# Mutating a nanobody against a DeoR family regulator

The target is a DeoR family transcriptional regulator from Bacillaceae.

Target sequence: MILQPQERRGLILEKLKQHGKIDIDDLVTQLHVSGMTIRRDLALLEEEEKIIRTHGGAILKKQIIVETPFRAKEGKHSEQKKRDSSGCHRSFTR

Starting nanobody, numbered sequentially along the chain: QVQLQESGGGLVQAGGSLRLSCAASGRTSSIESMGWFRQAPGKEREFVAAIGWKGGYTNYADSVKGRFTISRDNAKNTVYLQMNSLKPEDTAVYYCAAIVDDPEYDGWSYWGQGTQVTVSS

Predicted starting complex, target first:
């Protein structure tokens, strides 16, 4: 019932690829986690430029084919991170 | 804190129907999803159905798809489970549960006390 965060984010992307958009309420109900957990997942996916967040969900970010001399290489996700280990409440029963 | 109260359980013959209700009280504005689980004697509690509180999206266990329907009445803070074409293997204690927006708790963190459903052949 409870997926590892990386597996859960993979399922979110699969649903987005299938439907083009997704609502947080749907993800809460399908994946059995709170909206706070879903919003954290969406923030990470947005940082990876895979989605665009909306007020109540997300849509898939259209991939632009870049053949030009500049590479869109972000410097390493340097912003962020600090809390992955302690933010999960381990609500793992059921 | 959210409190959940089930009702509607009982004894019914195979092939029959029953409707469960679950009324929520307390901090109901934090509810994100409500649903039903069940536990038969000697078995682990298993997911039955869930409905999202704002968008109304549903999720059903494969064993009940096509037979059970979950619905809600947000004005009454109540969720319903219509159970049709009941089988003896549907016999269990049915628990209402809720997912809430709470930084301390994730997943199905609030539970009712359960209501018995018995399906006789």
């Amino acid at each position: 019932m409870i997926l590892q965060p990386q597996e859960r984010r993979g399922l979110i992307l699969e649903k987005l690829k299938q439907h083009g958009k997704i609502d947080i309420d749907d993800l809460v109900t399908q994946l059995h986690v709170s909206g706070m957990t879903i919003r954290r997942d969406l923030a990470l996916l947005e940082e990876e430029e895979k989605i665009i967040r909306t007020h109540g969900g997300a849509i898939l970010k259209k991939q632009i084919i870049v053949e030009t001399p500049f590479r869109a290489k972000e410097g390493k996700h340097s912003e962020q991170k600090k809390r992955d280990s302690s933010g999960c409440h381990r609500s793992f029963t059921r | 804190q959210v409190q959940l109260q089930e009702s509607g359980g009982g004894l019914v013959q195979a092939g029959g129907s029953l409707r469960l209700s679950c009324a929520a009280s307390g901090r109901t504005s934090s509810i994100e999803s409500m649903g039903w689980f069940r536990q038969a004697p000697g078995k682990e509690r298993e997911f039955v159905a869930a409905i999202g509180w704002k968008g109304g999206y549903t999720n059903y266990a494969d064993s009940v798809k096509g037979r059970f329907t979950i619905s809600r009445d947000n004005a009454k803070n109540t969720v319903y489970l219509q159970m049709n074409s009941l089988k003896p293997e549907d016999t269990a204690v049915y628990y209402c549960a809720a997912i809430v927006d709470d930084p301390e708790y994730d997943g199905w963190s609030y539970w009712g006390q359960g209501t018995q459903v018995t399906v006789s052949s």

All structures and outcomes here are computed predictions, and none has been tested experimentally.

## 1. G55K

Q: The binder's G55, in CDR2, hydrogen bonds through its backbone to the target's D25. What does G55K do?

A: It ranks better than the start and becomes the best design so far. K55 keeps the backbone bond and forms a salt bridge with the target's D23, which loses its hydrogen bond to the binder's Y57. A positive charge probably suits this acidic patch.

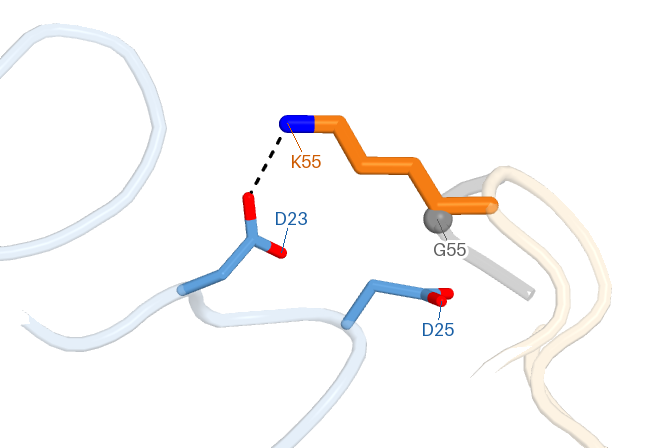
G55K near D23 and D25, with the old side chain gray, the new one orange and target residues blue. Throughout, dashed lines are the polar contacts of just the one model drawn; some don't hold up in repeat predictions, and the text doesn't count them.

## 2. K54R

Q: Next door, the binder's K54 also bonds through its backbone to the target's D25. Does K54R change anything?

A: The ranking is about the same, so K54 stays. Arginine preserves both the charge and the backbone bond, which may explain the tie, although the binder's S33 loses its bond to the target's T29.

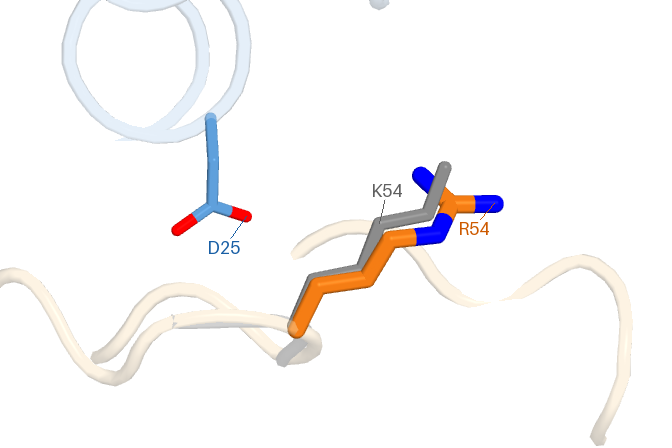
K54R beside the target's D25.

## 3. K55R + Y57K + P103F

Q: The binder's K55 pairs with the target's D23, Y57 lies against D23, D25 and D26, and P103 in CDR3 touches M36. How does K55R + Y57K + P103F fare?

A: It is expected to be a much weaker binder and is dropped. No reliable complex is predicted, so contacts cannot show which mutation is responsible.

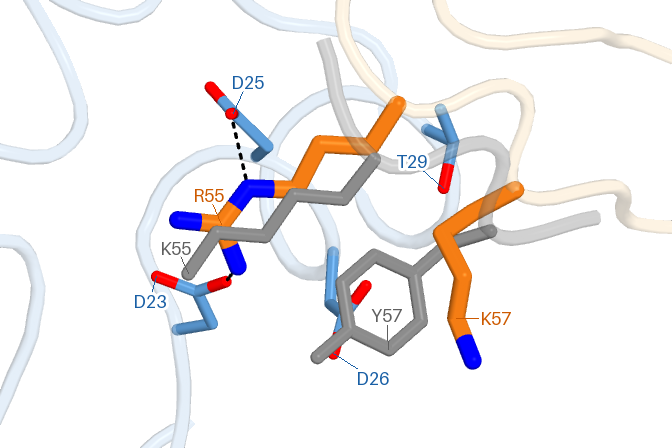
Y57K and K55R with the target's D23, D25, D26 and T29.

## 4. S33A + G52N + E104R + D106E

Q: The binder's S33 and the backbone of G52 bond to the target's T29. In CDR3, E104 has no lasting contact, while D106 touches V33 and bonds to S34 and T37. What follows from S33A + G52N + E104R + D106E?

A: The set is predicted to improve binding, and all four are carried forward. N52 bonds to the backbone of the target's D25, which gains salt bridges to the binder's K54 and K55. E106 makes a backbone bond with the target's S34 and a salt bridge with R40. A33 only grazes the target, and R104 stays free. Better charge pairing may explain the gain, but no mutation can be credited alone.

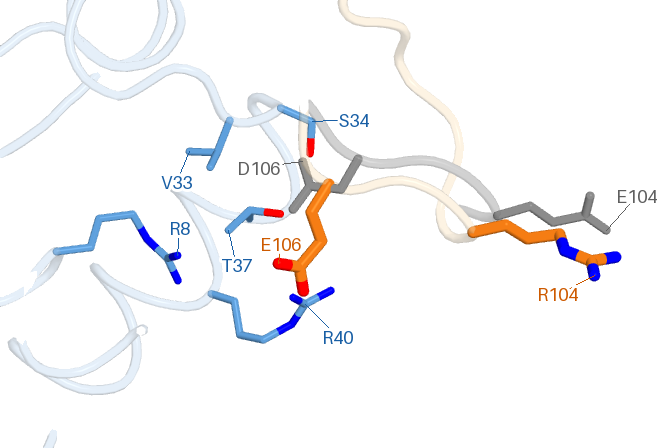
D106E and E104R with the target's R8, V33, S34, T37 and R40.

## 5. T58S + V100F + Y105L + E106P

Q: The binder's T58 bonds through its backbone to the target's Q30, V100 and Y105 graze S34, and E106 holds S34 and R40. Where does T58S + V100F + Y105L + E106P rank?

A: It ranks far worse and is discarded. S58, L105 and P106 make no lasting contact, and F100 still only grazes the target's S34. Proline has neither a backbone NH nor a charge, which could account for the losses at 106, but CDR2 also loosens around T29 and Q30.

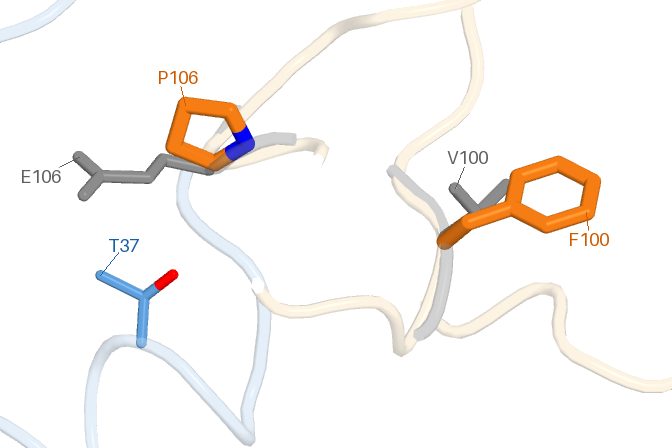
E106P and V100F near the target's T37, with the old binder overlaid on the new pose.

## 6. N59F

Q: The binder's N59, in CDR2, rests against the target's T29 and Q30 and bonds to the T29 backbone. What is the effect of N59F?

A: It is predicted to impair binding severely, so N59 stays. Phenylalanine touches the same residues but cannot make the side-chain hydrogen bond, and the binder's T58 loses its bond to Q30 too. This site seems to need a compact polar group.

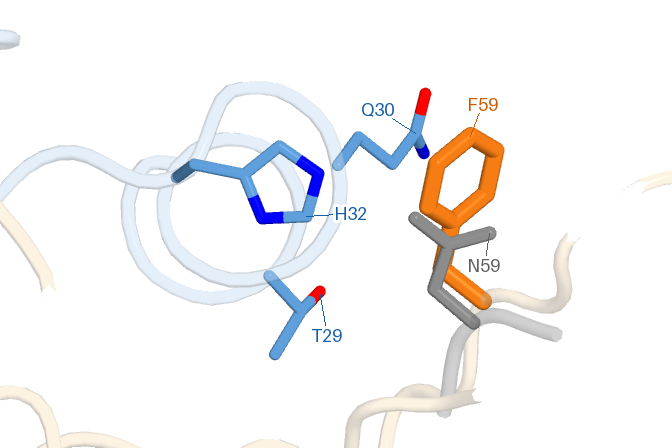
N59F with the target's T29, Q30 and H32.

## 7. A50L + W53M + W108Y

Q: In CDR2, the binder's A50 just reaches the target's T29, and W53 has no lasting contact. In CDR3, W108 lies against the target's H32 and bonds to it. How does A50L + W53M + W108Y compare?

A: It is expected to be a stronger binder and becomes the best design so far. L50 sits against T29, M53 stays free, and Y108 keeps both interactions with H32. The binder's N52 and Y57 now engage T29, and N59 bonds to H32. A snugger fit around T29 is a plausible cause, though the mutations are not tested separately.

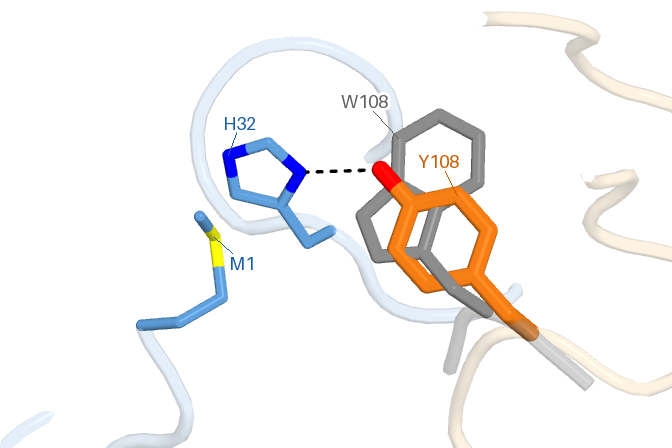
W108Y with the target's M1 and H32.

## 8. L50N + N52D + Y57L + Y105F

Q: The binder's L50 touches the target's T29, N52 bonds to D25 and T29, Y57 covers D23, D25, D26 and T29, and Y105 grazes S34. What comes of L50N + N52D + Y57L + Y105F?

A: The design ranks far worse and is set aside. N50 gains bonds to the target's T29 and H32, but D52 puts a negative charge beside D25, and L57 reaches only D25 and D26. F105 remains peripheral. Repulsion and lost coverage probably outweigh the new bonds.

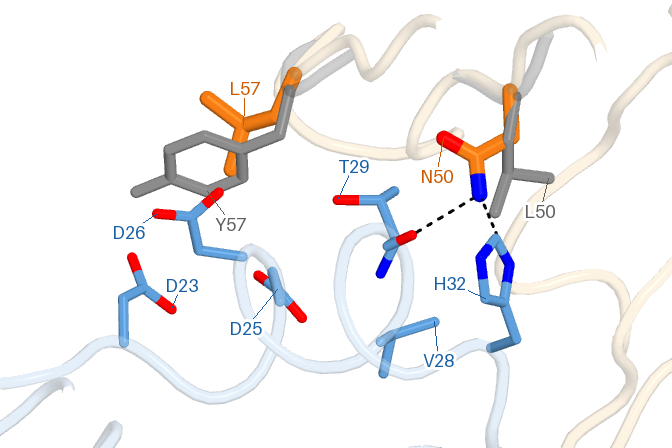
Y57L and L50N with the target's D23, D25, D26, V28, T29 and H32.

## 9. K54P + Y57F + I99P

Q: The binder's K54 touches the target's D25, Y57 spans D23 to T29, and I99 in CDR3 nestles among V28, H32, V33 and S34. What does K54P + Y57F + I99P do?

A: A much weaker binder is expected, and the mutations are dropped. No dependable complex emerges. The prolines may distort their loops, so this says little about Y57F itself.

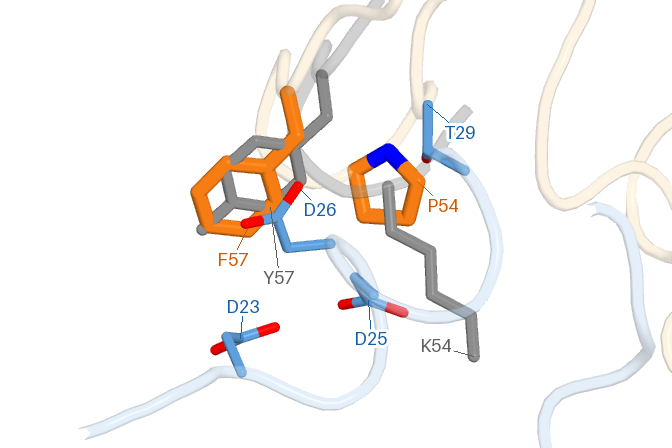
Y57F and K54P with the target's D23, D25, D26 and T29.

## 10. N59K + D101L + E106A

Q: The binder's N59 engages the target's T29, Q30 and H32, D101 pairs with R39, and E106 now contacts S34 and T37. How does N59K + D101L + E106A turn out?

A: It is predicted to impair binding greatly and is not kept. The binder's placement becomes uncertain. Changing polar contacts in both loops may be too disruptive, but the causes cannot be separated.

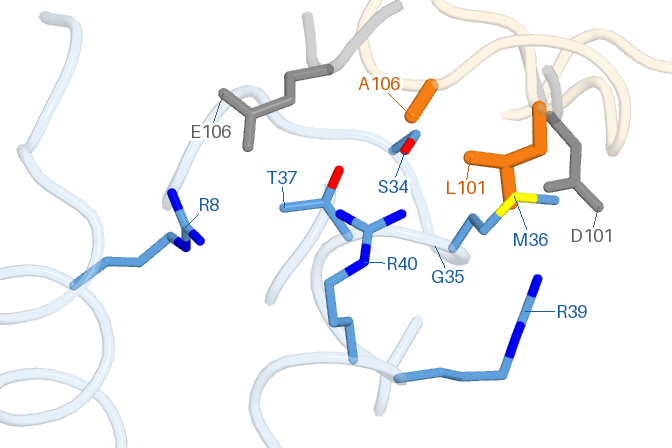
E106A and D101L overlaid near the target's R8, S34, T37, R39 and R40.

## 11. Y57N

Q: The ring of the binder's Y57 lies across the target's D23, D25, D26 and T29. What happens with Y57N?

A: It ranks worse, so Y57 stays. N57 bonds to the target's D26, T29 and D25 backbone, but the binder's T58 and N59 let go of Q30. The new bonds apparently cannot replace the ring's broad surface.

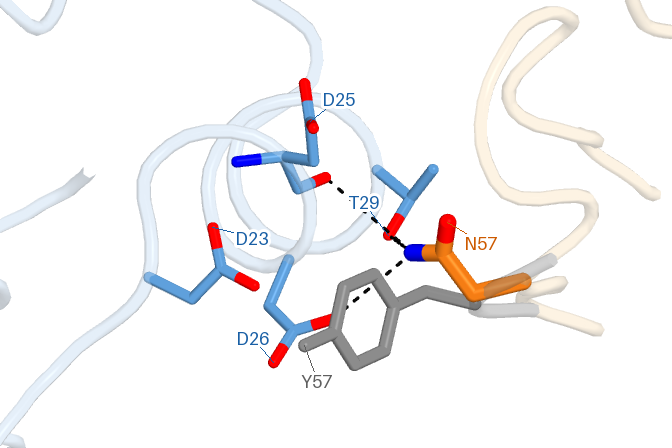
Y57N with the target's D23, D25, D26 and T29.

## 12. Y57I

Q: Y57I puts a branched, nonpolar side chain on that same target patch. How does it compare with tyrosine?

A: It is expected to be a weaker binder and is dropped. I57 touches the target's D25, D26 and T29 but misses D23, and the same Q30 contacts disappear. Hydrophobicity alone seems insufficient.

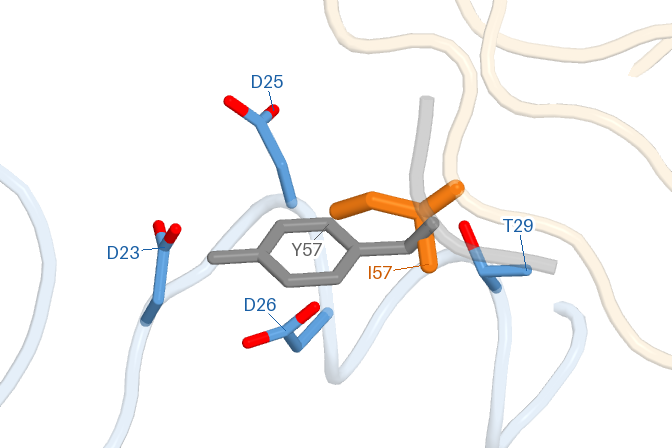
Y57I with the target's D23, D25, D26 and T29.

## 13. L50H + Y57H + T58Q

Q: The binder's L50 meets the target's T29, Y57 covers the acidic patch, and T58 bonds to Q30. What is predicted for L50H + Y57H + T58Q?

A: It ranks far worse and is discarded. With no trustworthy arrangement of the two chains, contacts offer no explanation.

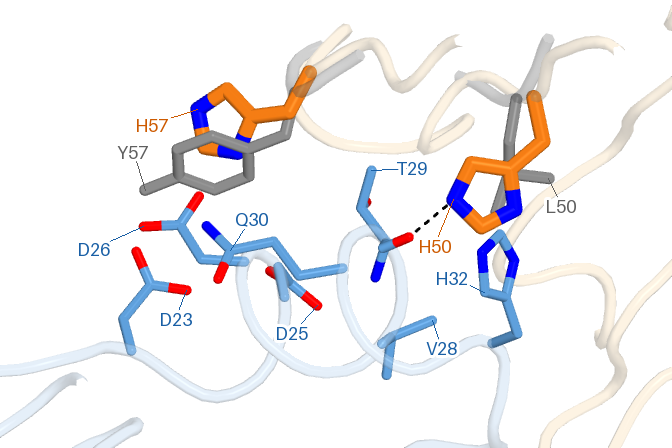
Y57H and L50H with the target's D23, D25, D26, T29, Q30 and H32.

## 14. E32D + N52H + K54D + Y57H

Q: In CDR1, the binder's E32 touches the target's S34, bonds to the G35 backbone and sits near D25. The binder's N52, K54 and Y57 all contact D25. Does E32D + N52H + K54D + Y57H help or hurt?

A: The set is predicted to impair binding and is not kept. D32 retains the G35 bond and H52 bonds to D25, but H57 covers less of the target. D54 brings like charge close to D25, and the binder's K55 loses its salt bridges, so poorer charge matching probably contributes.

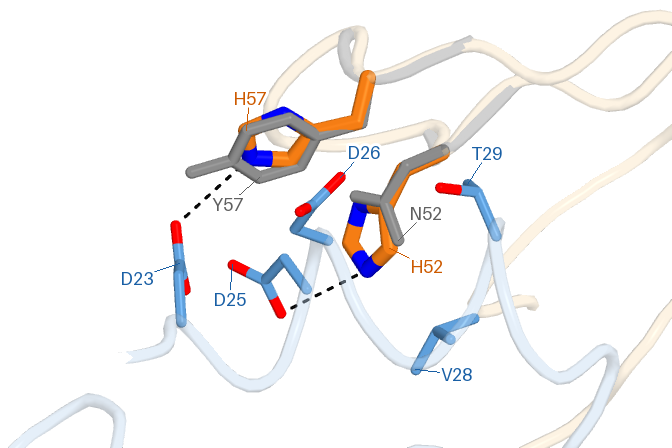
Y57H and N52H with the target's D23, D25, D26, V28 and T29, the old binder overlaid on the new pose.

## 15. Y57Q

Q: Y57Q offers a long polar side chain where the binder's tyrosine meets the target's D23, D25, D26 and T29. How does it do?

A: It ranks worse, and Y57 remains. Q57 only brushes D25, D26 and T29, and the neighboring Q30 contacts vanish again. As with asparagine and isoleucine, the binder's E106 gains a salt bridge to the target's R8, evidently without compensating. The ring may help seat all of CDR2.

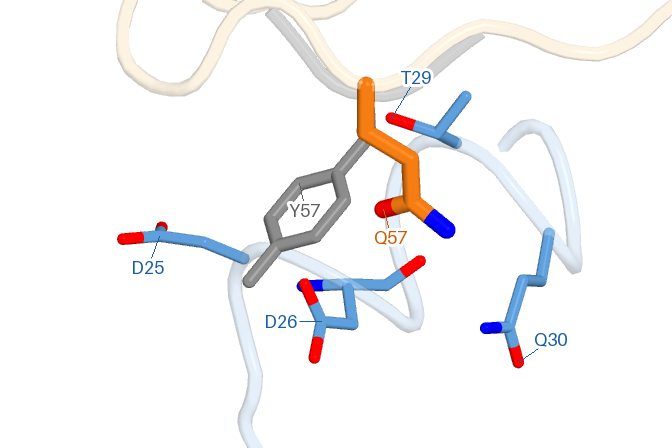
Y57Q with the target's D25, D26, T29 and Q30, the old binder overlaid on the new pose.

## 16. T58G

Q: The binder's T58 bonds to the target's Q30 through its backbone. Does T58G matter?

A: It is expected to be a weaker binder, so T58 stays. The Q30 bond is lost, as it was in the design containing serine, and the binder's N59 also leaves Q30. Branched threonine may hold the backbone in a shape that supports these contacts.

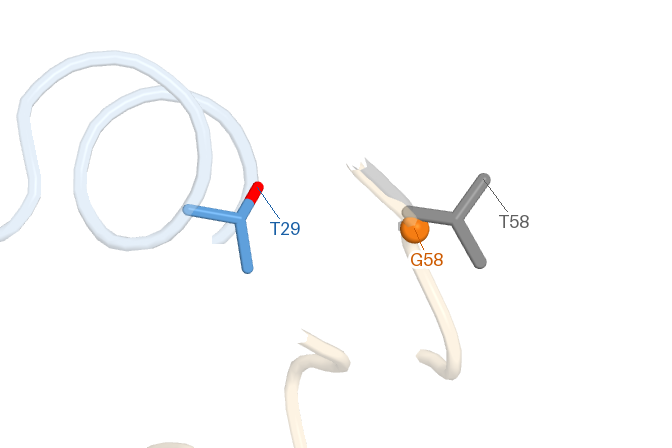
T58G near the target's T29.

## 17. D101E

Q: The binder's D101, in CDR3, forms a salt bridge with the target's R39. What does D101E do?

A: Predicted binding is essentially unchanged, and D101 stays. E101 only skims the target's M36 and R39, suggesting that this salt bridge contributes little.

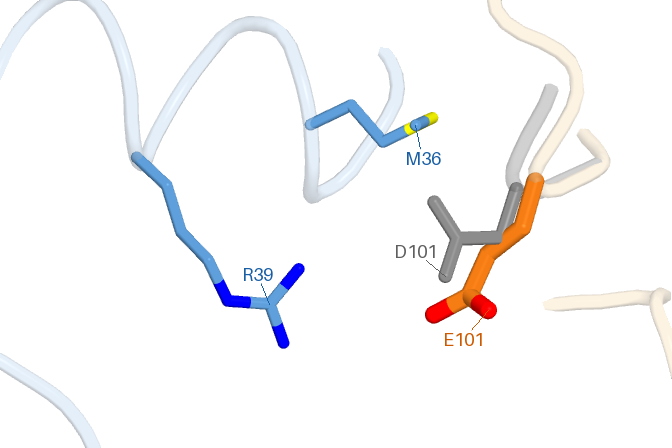
D101E with the target's M36 and R39.

## What the predictions favor

The best design overall is design 7, carrying S33A + A50L + G52N + W53M + G55K + E104R + D106E + W108Y. It ranks far better than the start, and its interface is predicted with confidence.

Final sequence: QVQLQESGGGLVQAGGSLRLSCAASGRTSSIEAMGWFRQAPGKEREFVALINMKKGYTNYADSVKGRFTISRDNAKNTVYLQMNSLKPEDTAVYYCAAIVDDPRYEGYSYWGQGTQVTVSS

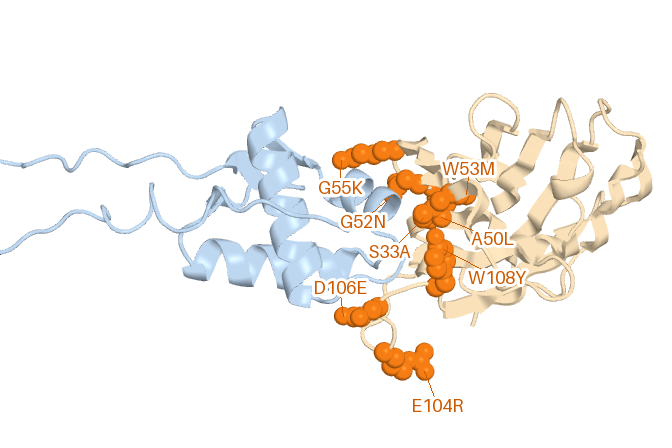
The final complex, with the target pale blue, the binder pale orange and side chains that differ from the start as orange spheres.

The predictions favor a CDR2 matched to the target's surface from D23 to H32. The clearest evidence supports lysine at binder position 55 facing D23 and D25, tyrosine's broad ring at 57, threonine at 58 supporting the backbone bond to Q30, and asparagine at 59 bonding to the T29 backbone. Lysine and arginine serve about equally at 54. Leucine at 50 and asparagine at 52 fit around T29 and D25, though their support comes only from combined mutations.

In CDR3, the favored design places nonpolar I99 among the target's V28, H32, V33 and S34, the E106 backbone against S34, and a hydrogen-bonding aromatic at 108 against H32. None of these is tested alone. Either acidic residue is tolerated at 101.

The predictions argue against asparagine, isoleucine or glutamine at 57, glycine at 58 and phenylalanine at 59. Less certainly, since the evidence comes from combinations, they disfavor acidic residues at 52 or 54 beside the target's D25, and prolines at binder positions 54, 99 or 106.